Researcher: The target is a rhodanese domain-containing protein from Bacteroidota. The site spans a short strand and the helices and loops around it, mixing hydrophobic and acidic residues.

Target sequence: MPDIFKNHGIQTHGILSLSPRETCELVKQGAYLIDLRDTDFSDYKAFDVVNVISLPIGVFDEHADKLDPENYYILADSSGLKSRLFAEKLREKGFGHVSSMSGGFVEWERDGMPVRVDVNERLSGSCACQLKPRERGRSEK

Starting nanobody: EVQLVESGGGLVQAGESLRLSCAASGSISGIIQQGWYRQPPGKQREGVAAITSSGFIYYAESVKGRFAISKANAKNTVYLQMNSLRPEDTAVYYCKVKQILGKYWGQGTQVTVSS

Predicted structure:
């Protein structure tokens, strides 16, 4: 398999950092987008691309071993603050093709990348505020 | 592929209780969250309660203190205990399972609360 990360992104603290546009293009080439956001956020406003894996931070360690280490992964969170850390966790587990999307879903949406909104997925009410994970996994409003 | 079977719906009087069950079968590895949604007559579907694979629990504000979600991992079953039911709880209740690669909905079970 050719290295589809070649000639993309910027190395930041030892992890490849990709823009939302680069991420969207690389997913079309077979990369998987790991969505670290709580399910309440990710099901309500989704990355509207194929190959999205839902792996919220609160359950990440429990389910990370279900990922195929041969695949190419791009980790994304809400605002870009934590995705590199979780990419590092996968590298430490022997994953060879791991990167982080800069700016998270906030920049993805701001940059005009595909988004799908499903109003039927609201759990905590109608708030459209930018949300953060809570300690108990509850969505931030 | 995951198959979901809801049960426990019915017609009850205001103030009574019902217990819903949702049994999951098939390719059930990698479940990250299970929950209940409802669609009241003429309204959009709304979230009711959810429980993560790590045990964190969420409730809609309108049901806190009256409804309780729980799960039996050995049976791959999630439950919704609905106490102090009100006419506004009348809806079709749907079970939802979220896996790392997909999500699945049950067919729904009718709950009708008469006053």
């Amino acid at each position: 398999m050719p290295d589809i990360f070649k000639n993309h992104g910027i190395q930041t603290h030892g992890i490849l950092s990709l823009s939302p546009r680069e991420t969207c293009e690389l997913v079309k080439q077979g990369a998987y987008l790991i969505d670290l956001r709580d399910t309440d956020f990710s099901d309500y406003k989704a990355f509207d691309v194929v190959n999205v894996i839902s792996l919220p931070i609160g359950v990440f360690d429990e389910h990370a071993d279900k990922l195929d280490p041969e695949n190419y992964y791009i980790l994304a969170d809400s605002s870009g603050l934590k995705s590199r850390l979780f990419a590092e966790k996968l590298r430490e587990k022997g994953f060879g093709h791991v990167s982080s999307m800069s700016g998270g879903f906030v920049e993805w949406e701001r940059d005009g990348m595909p988004v799908r909104v499903d109003v039927n997925e609201r759990l905590s009410g109608s708030c459209a505020c930018q949300l953060k994970p809570r300690e108990r996994g509850r969505s931030e409003k | 592929e995951v198959q979901l079977v809801e049960s426990g719906g019915g017609l009850v009087q205001a103030g009574e209780s019902l217990r819903l069950s949702c049994a999951a079968s098939g390719s059930i590895s990698g479940i990250i969250q299970q929950g209940w949604y409802r669609q009241p007559p003429g309204k959009q579907r709304e979230g009711v309660a959810a429980i993560t694979s790590s045990g964190f629990i969420y409730y809609a504000e309108s049901v806190k203190g009256r409804f309780a979600i729980s799960k039996a991992n050995a049976k791959n079953t999630v439950y919704l205990q609905m106490n102090s039911l009100r006419p506004e709880d009348t809806a079709v209740y749907y079970c939802k399972v979220k896996q790392i690669l997909g999500k699945y909905w049950g067919q729904g079970t009718q709950v009708t609360v008469s006053s």

Numbering runs sequentially along each chain, without an antibody scheme. How does the binder sit?

Modeller: All structures and outcomes here are computed predictions, not measurements. Binder I32, I100 and L101 meet the target around its I53 and S54 strand, while binder K96, K98 and K103 form salt bridges to target D43, E121 or both.

Researcher: What does the binder substitution A50->P do? This CDR2 alanine has no consistent target contact.

Modeller: The candidate greatly underperforms the start in silico and cannot be placed reliably. Proline restricts the backbone and removes an amide hydrogen, so it may disturb the nanobody's own fold.

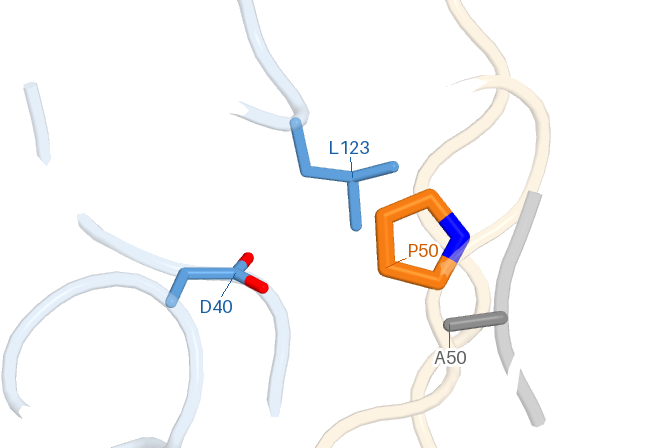
Binder A50->P laid onto the earlier pose near target D40 and L123, with the old side chain gray, the new one orange and target residues blue. In every panel, a dashed line is a polar contact in that particular model; the text counts only contacts that most of the models share.

Researcher: What about F56->N, K96->N and I100->S together? In CDR2, F56 rests against target R136. In CDR3, K96 pairs with target D43 and E121, and I100 shares a backbone hydrogen bond with target S54.

Modeller: In silico, this underperforms the start by a wide margin, with no dependable pose. Losing a charge and two hydrophobic side chains could explain it, but their effects cannot be separated.

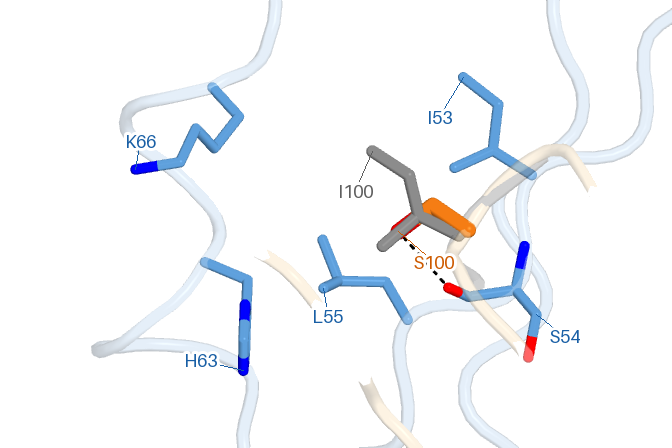
Binder I100->S near target I53, S54 and L55.

Researcher: And Y59->F, at a CDR2 position without a regular target partner?

Modeller: It performs about level with the start and is not kept. F59 finds no steady partner either, suggesting the hydroxyl matters little. Elsewhere, binder Y37 and I100 gain packing with target L123 and L55 respectively, while binder W105 loses target E121.

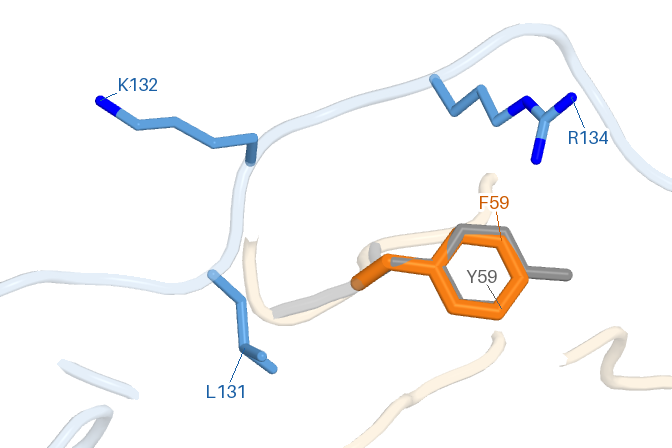
Binder Y59->F near target L131, K132 and R134, with the old binder laid onto the new pose.

Researcher: How does I100->L fare? The isoleucine's contact is its backbone bond to target S54.

Modeller: It outperforms the start in silico and becomes the running best. L100 keeps that bond and packs against target I53, L55 and K66. Leucine branches farther from the backbone, which probably fits this largely hydrophobic patch better.

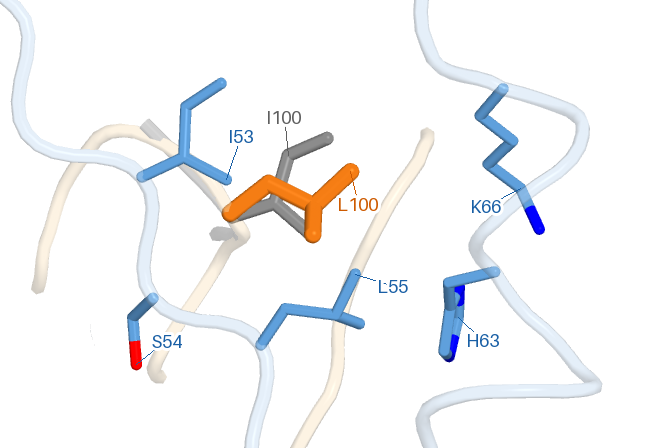
Binder I100->L among target I53, S54, L55 and K66.

Researcher: Take L100->Q, L101->M and K103->F in CDR3. L100 has the contacts just described, L101 lies against target I53, and K103 forms salt bridges with target D118 and E121.

Modeller: The trio heavily underperforms the running best in silico, and its placement is uncertain. Added polarity at the hydrophobic patch and lost charge beside the acids are plausible causes, though neither is isolated here.

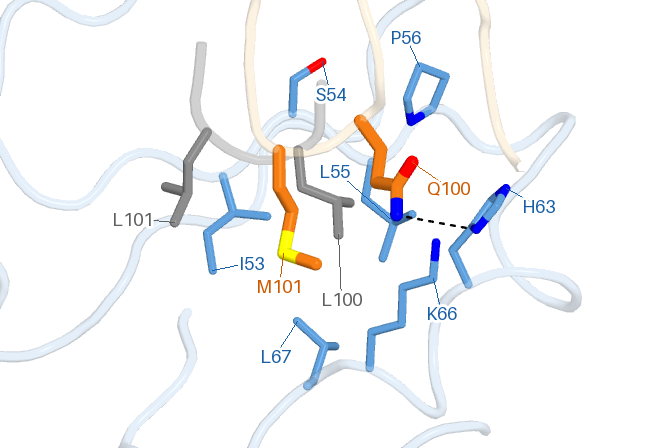
Binder L100->Q and L101->M near target I53, S54, L55 and P56.

Researcher: What happens with I32->V in CDR1? I32 nestles against target S54, P56, V59 and H63.

Modeller: Valine underperforms in silico. It retains only target V59 and H63, although binder I31 gains a backbone hydrogen bond to H63 and binder L100 packs there too. The smaller side chain probably covers this surface less fully.

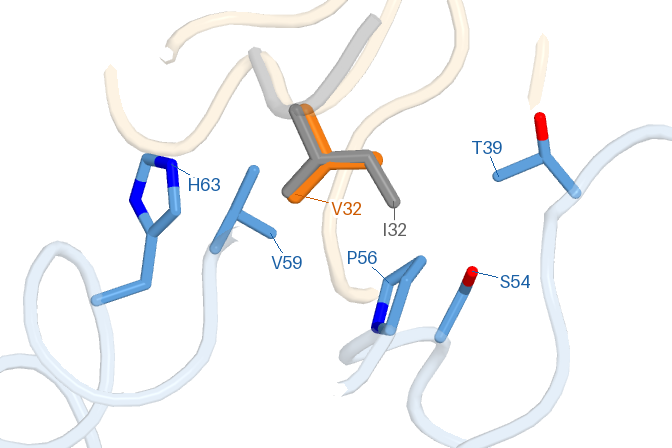
Binder I32->V beside target S54, P56, V59 and H63.

Researcher: Consider G30->F, S53->A and I57->L. In CDR1, G30 grazes target H63 and K66. In CDR2, S53 hydrogen-bonds to target E62 and H63, while I57 pairs backbones with target R134 and touches target G137.

Modeller: This candidate underperforms badly in silico, with no trustworthy pose. Alanine cannot make serine's side-chain hydrogen bonds, and phenylalanine may crowd CDR1, but any of the substitutions could contribute.

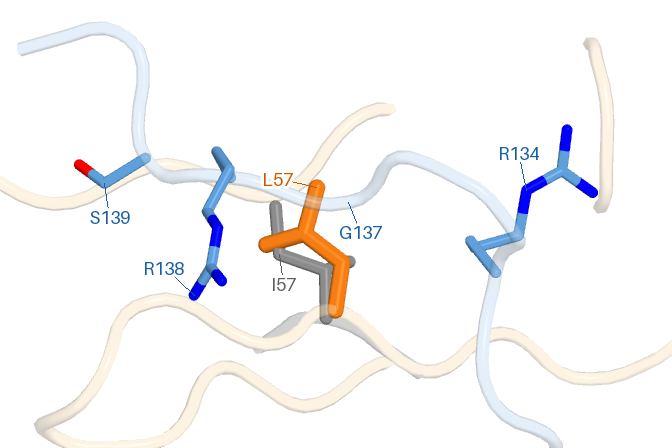
Binder I57->L laid onto the earlier pose near target R134, G137 and R138.

Researcher: And I31->G? That CDR1 isoleucine only brushes target H63.

Modeller: It underperforms the running best in silico. Glycine still brushes target H63, while binder Y37 loses its hydrogen bond to target E121. The local contacts don't explain the result; perhaps isoleucine supports the loop's shape.

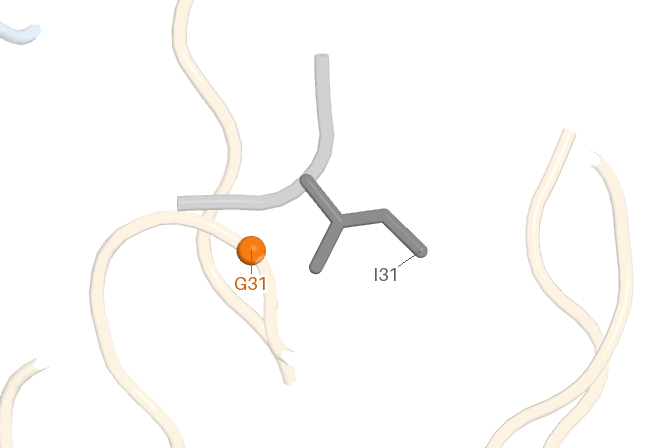
Binder I31->G, with no target residue close enough to draw.

Researcher: What about L100->N alone, replacing the leucine that meets target I53, L55 and K66 and bonds to the target S54 backbone?

Modeller: Asparagine underperforms severely in silico, leaving no reliable pose. It is similar in size to leucine but polar, so this position appears to need a hydrophobic side chain as well as its backbone bond.

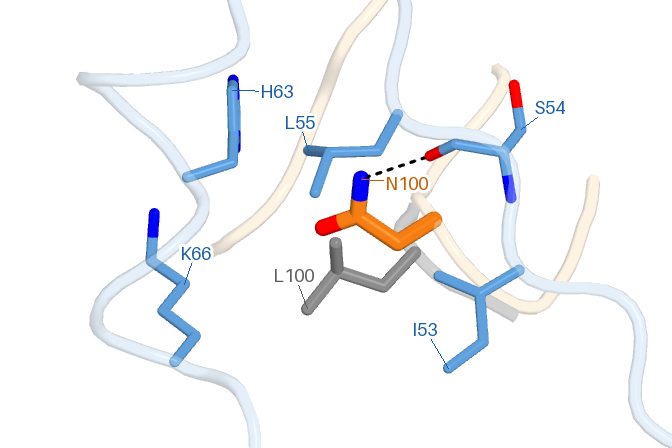
Binder L100->N near target I53, S54, L55 and K66.

Researcher: How about Y58->K in CDR2? The tyrosine leans on target L131, K132 and P133.

Modeller: This outperforms in silico, so the running best now carries K58 and L100. The lysine forms salt bridges with target D38 and D40, and binder S70 gains contact with target R138. Matching that acidic pair seems more valuable than the aromatic packing it replaces.

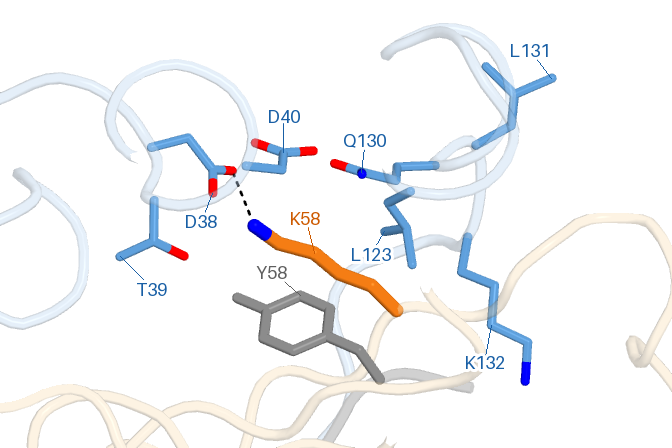
Binder Y58->K near target D38, D40, L131 and K132.

Researcher: What does G30->Y do, where glycine lightly touches target H63 and K66?

Modeller: The candidate underperforms in silico. Y30 packs against target K66, but the pose moves and binder L100 loses that same residue. Binder I57 and S70 also lose target G137 and R138. Accommodating the ring may cost more than its contact provides.

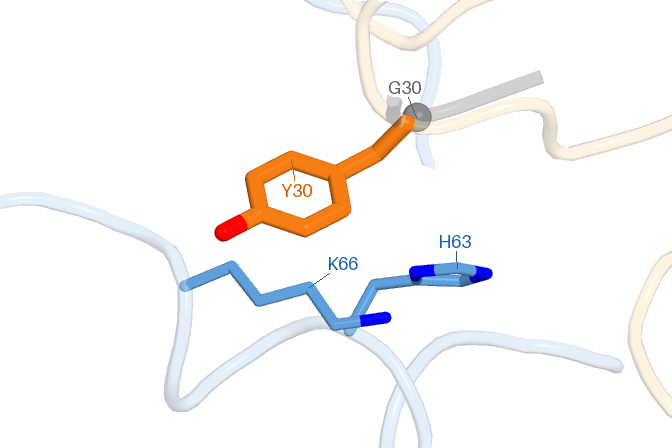
Binder G30->Y beside target H63 and K66.

Researcher: And F56->Y? In the running best, F56 makes only glancing contact with target P133.

Modeller: The two are about even in silico, so F56 stays. Tyrosine makes no persistent target contact, suggesting its hydroxyl has little to engage.

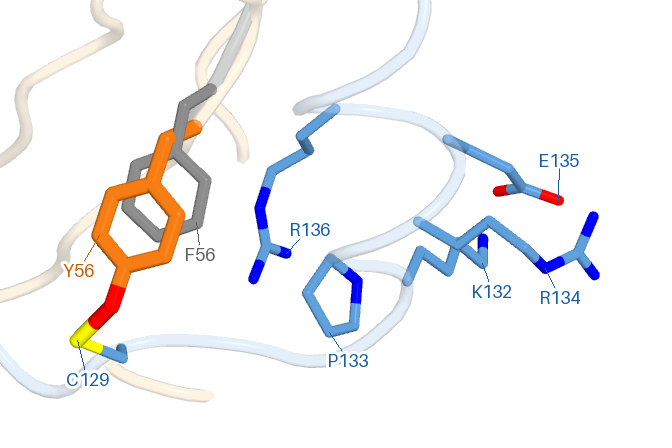
Binder F56->Y near target K132, P133, R134 and R136.

Researcher: What if F56->K replaces that same light contact with target P133?

Modeller: It roughly matches the running best in silico and is not carried forward. K56 forms a salt bridge with target D38, but the pose shifts. Binder I57 and S70 lose target G137 and R138, and binder K71 loses its backbone bond to target E140. The gain and losses may cancel.

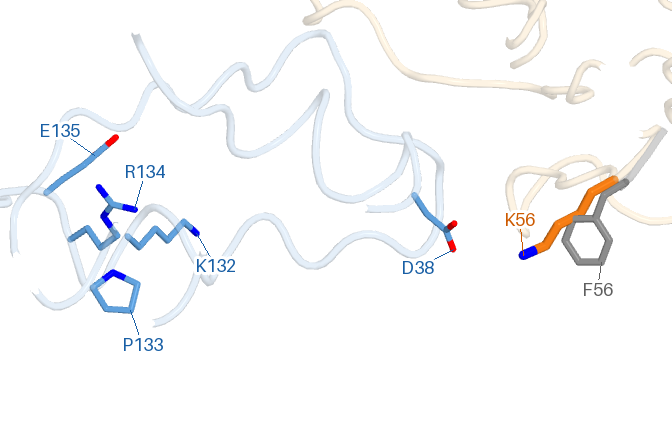
Binder F56->K near target D38, K132 and P133.

Researcher: Take I28->V and G30->T in CDR1, with Q99->L in CDR3. I28 has no stable target contact, G30 skims target H63 and K66, and Q99 just reaches target S54.

Modeller: Together they outperform in silico, and all three enter the running best. V28 still lacks a steady partner, while T30 and L99 only graze target H63 and S54 respectively. Nearby, binder S29 gains a backbone hydrogen bond to target K66, and binder L100 packs against target H63. The contacts with target G137, R138 and E140 disappear. The benefit may come from how the loops settle, and no single substitution can take the credit.

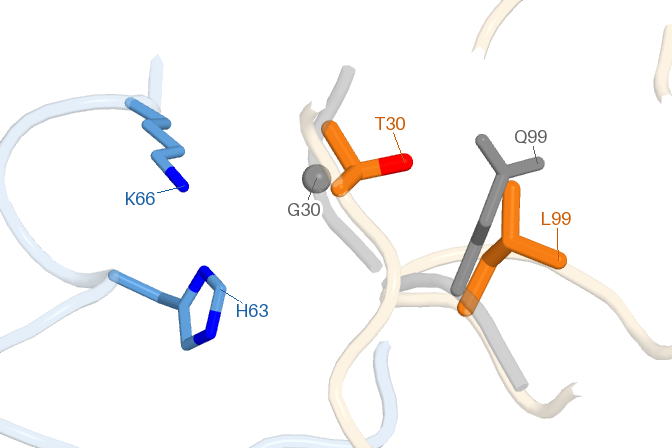
Binder G30->T and Q99->L with target H63 and K66.

Researcher: How does I32->V behave on this background? I32 still contacts target S54, P56, V59 and H63.

Modeller: Again it underperforms in silico. V32 keeps all but target S54, while binder K58 and K98 gain packing with target D40 and S54. Valine loses target S54 on both backgrounds, suggesting isoleucine's extra carbon provides useful reach.

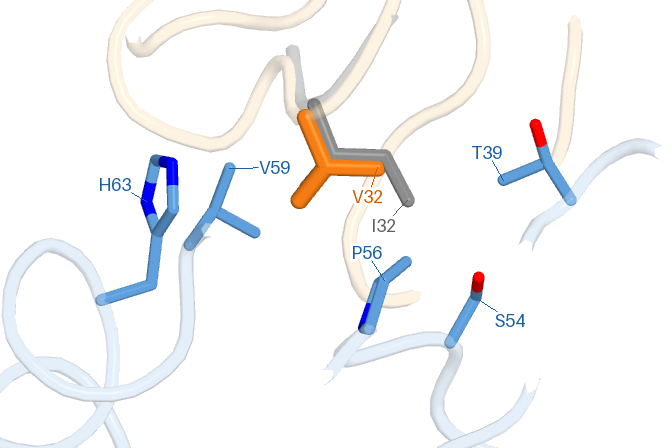
Binder I32->V among target T39, S54, P56, V59 and H63.

Researcher: What about S53->V, where serine hydrogen-bonds to target E62 and H63?

Modeller: In silico, it underperforms by a large margin. Valine packs against target V59, E62 and H63, but serine's hydrogen bonds are gone, as is the bond from binder S29 to target K66. Nonpolar contact apparently cannot replace a small hydroxyl beside these polar residues.

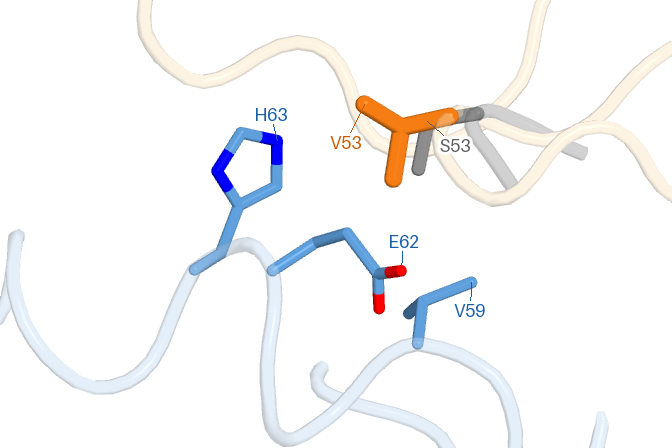
Binder S53->V beside target V59, E62 and H63.

Researcher: And S53->R, L99->F and L100->F together? S53 bonds to target E62 and H63, and L99 brushes target S54. L100 sits against target I53, L55 and H63, with its backbone bonded to target S54.

Modeller: The combination greatly underperforms the running best in silico and yields no convincing pose. Each side chain grows, so crowding is plausible, but the cause cannot be assigned to one position.

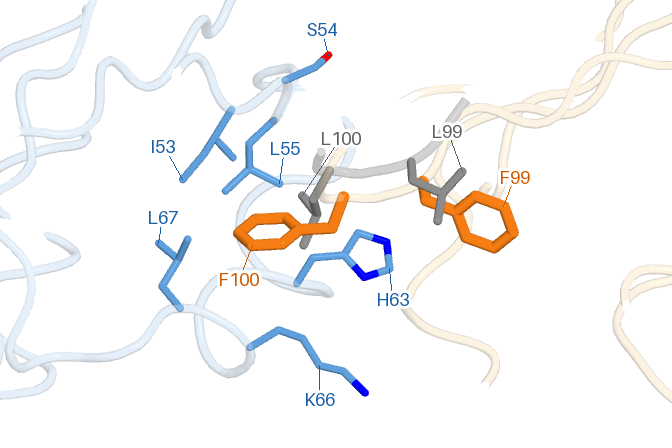
Binder L99->F and L100->F near target I53, S54, L55 and H63.

Researcher: Which design is best overall?

Modeller: The one carrying I28->V, G30->T, Y58->K, Q99->L and I100->L. It far outperforms the start in silico, and its interface is predicted with confidence.

Its sequence: EVQLVESGGGLVQAGESLRLSCAASGSVSTIIQQGWYRQPPGKQREGVAAITSSGFIKYAESVKGRFAISKANAKNTVYLQMNSLRPEDTAVYYCKVKLLLGKYWGQGTQVTVSS

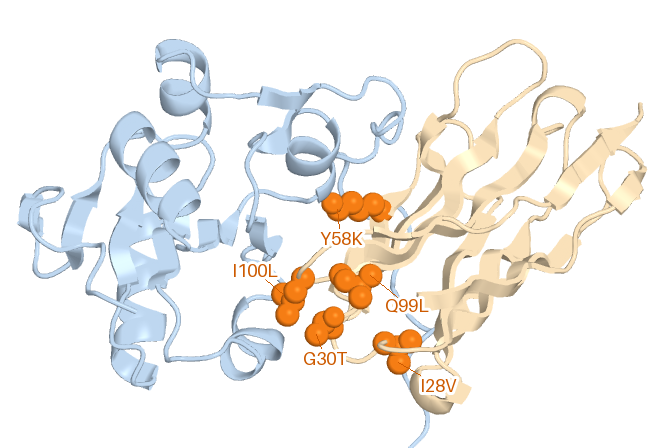
The whole final complex, with the target pale blue, the binder pale orange and side chains that differ from the start as orange spheres.

Researcher: What does this target want from a binder?

Modeller: The predictions favor well-fitted aliphatic side chains against target I53, L55, P56 and V59. That means isoleucine at binder position 32 and leucine at 100, whose backbone pairs with target S54. They also favor a small hydrogen-bonding serine at binder position 53, facing target E62 and H63.

Around that core, they favor positive charge opposite the acids. Binder K58 meets target D38 and D40, and binder K96, K98 and K103 cover target D43 and E121, although no candidate isolates those CDR3 lysines. Binder position 56 tolerates tyrosine or lysine without benefit, so an extra salt bridge need not help.

On the binder, the predictions argue against proline at 50, glycine at 31, a bulky ring at 30, valine at 32 or 53, and a polar side chain at 100.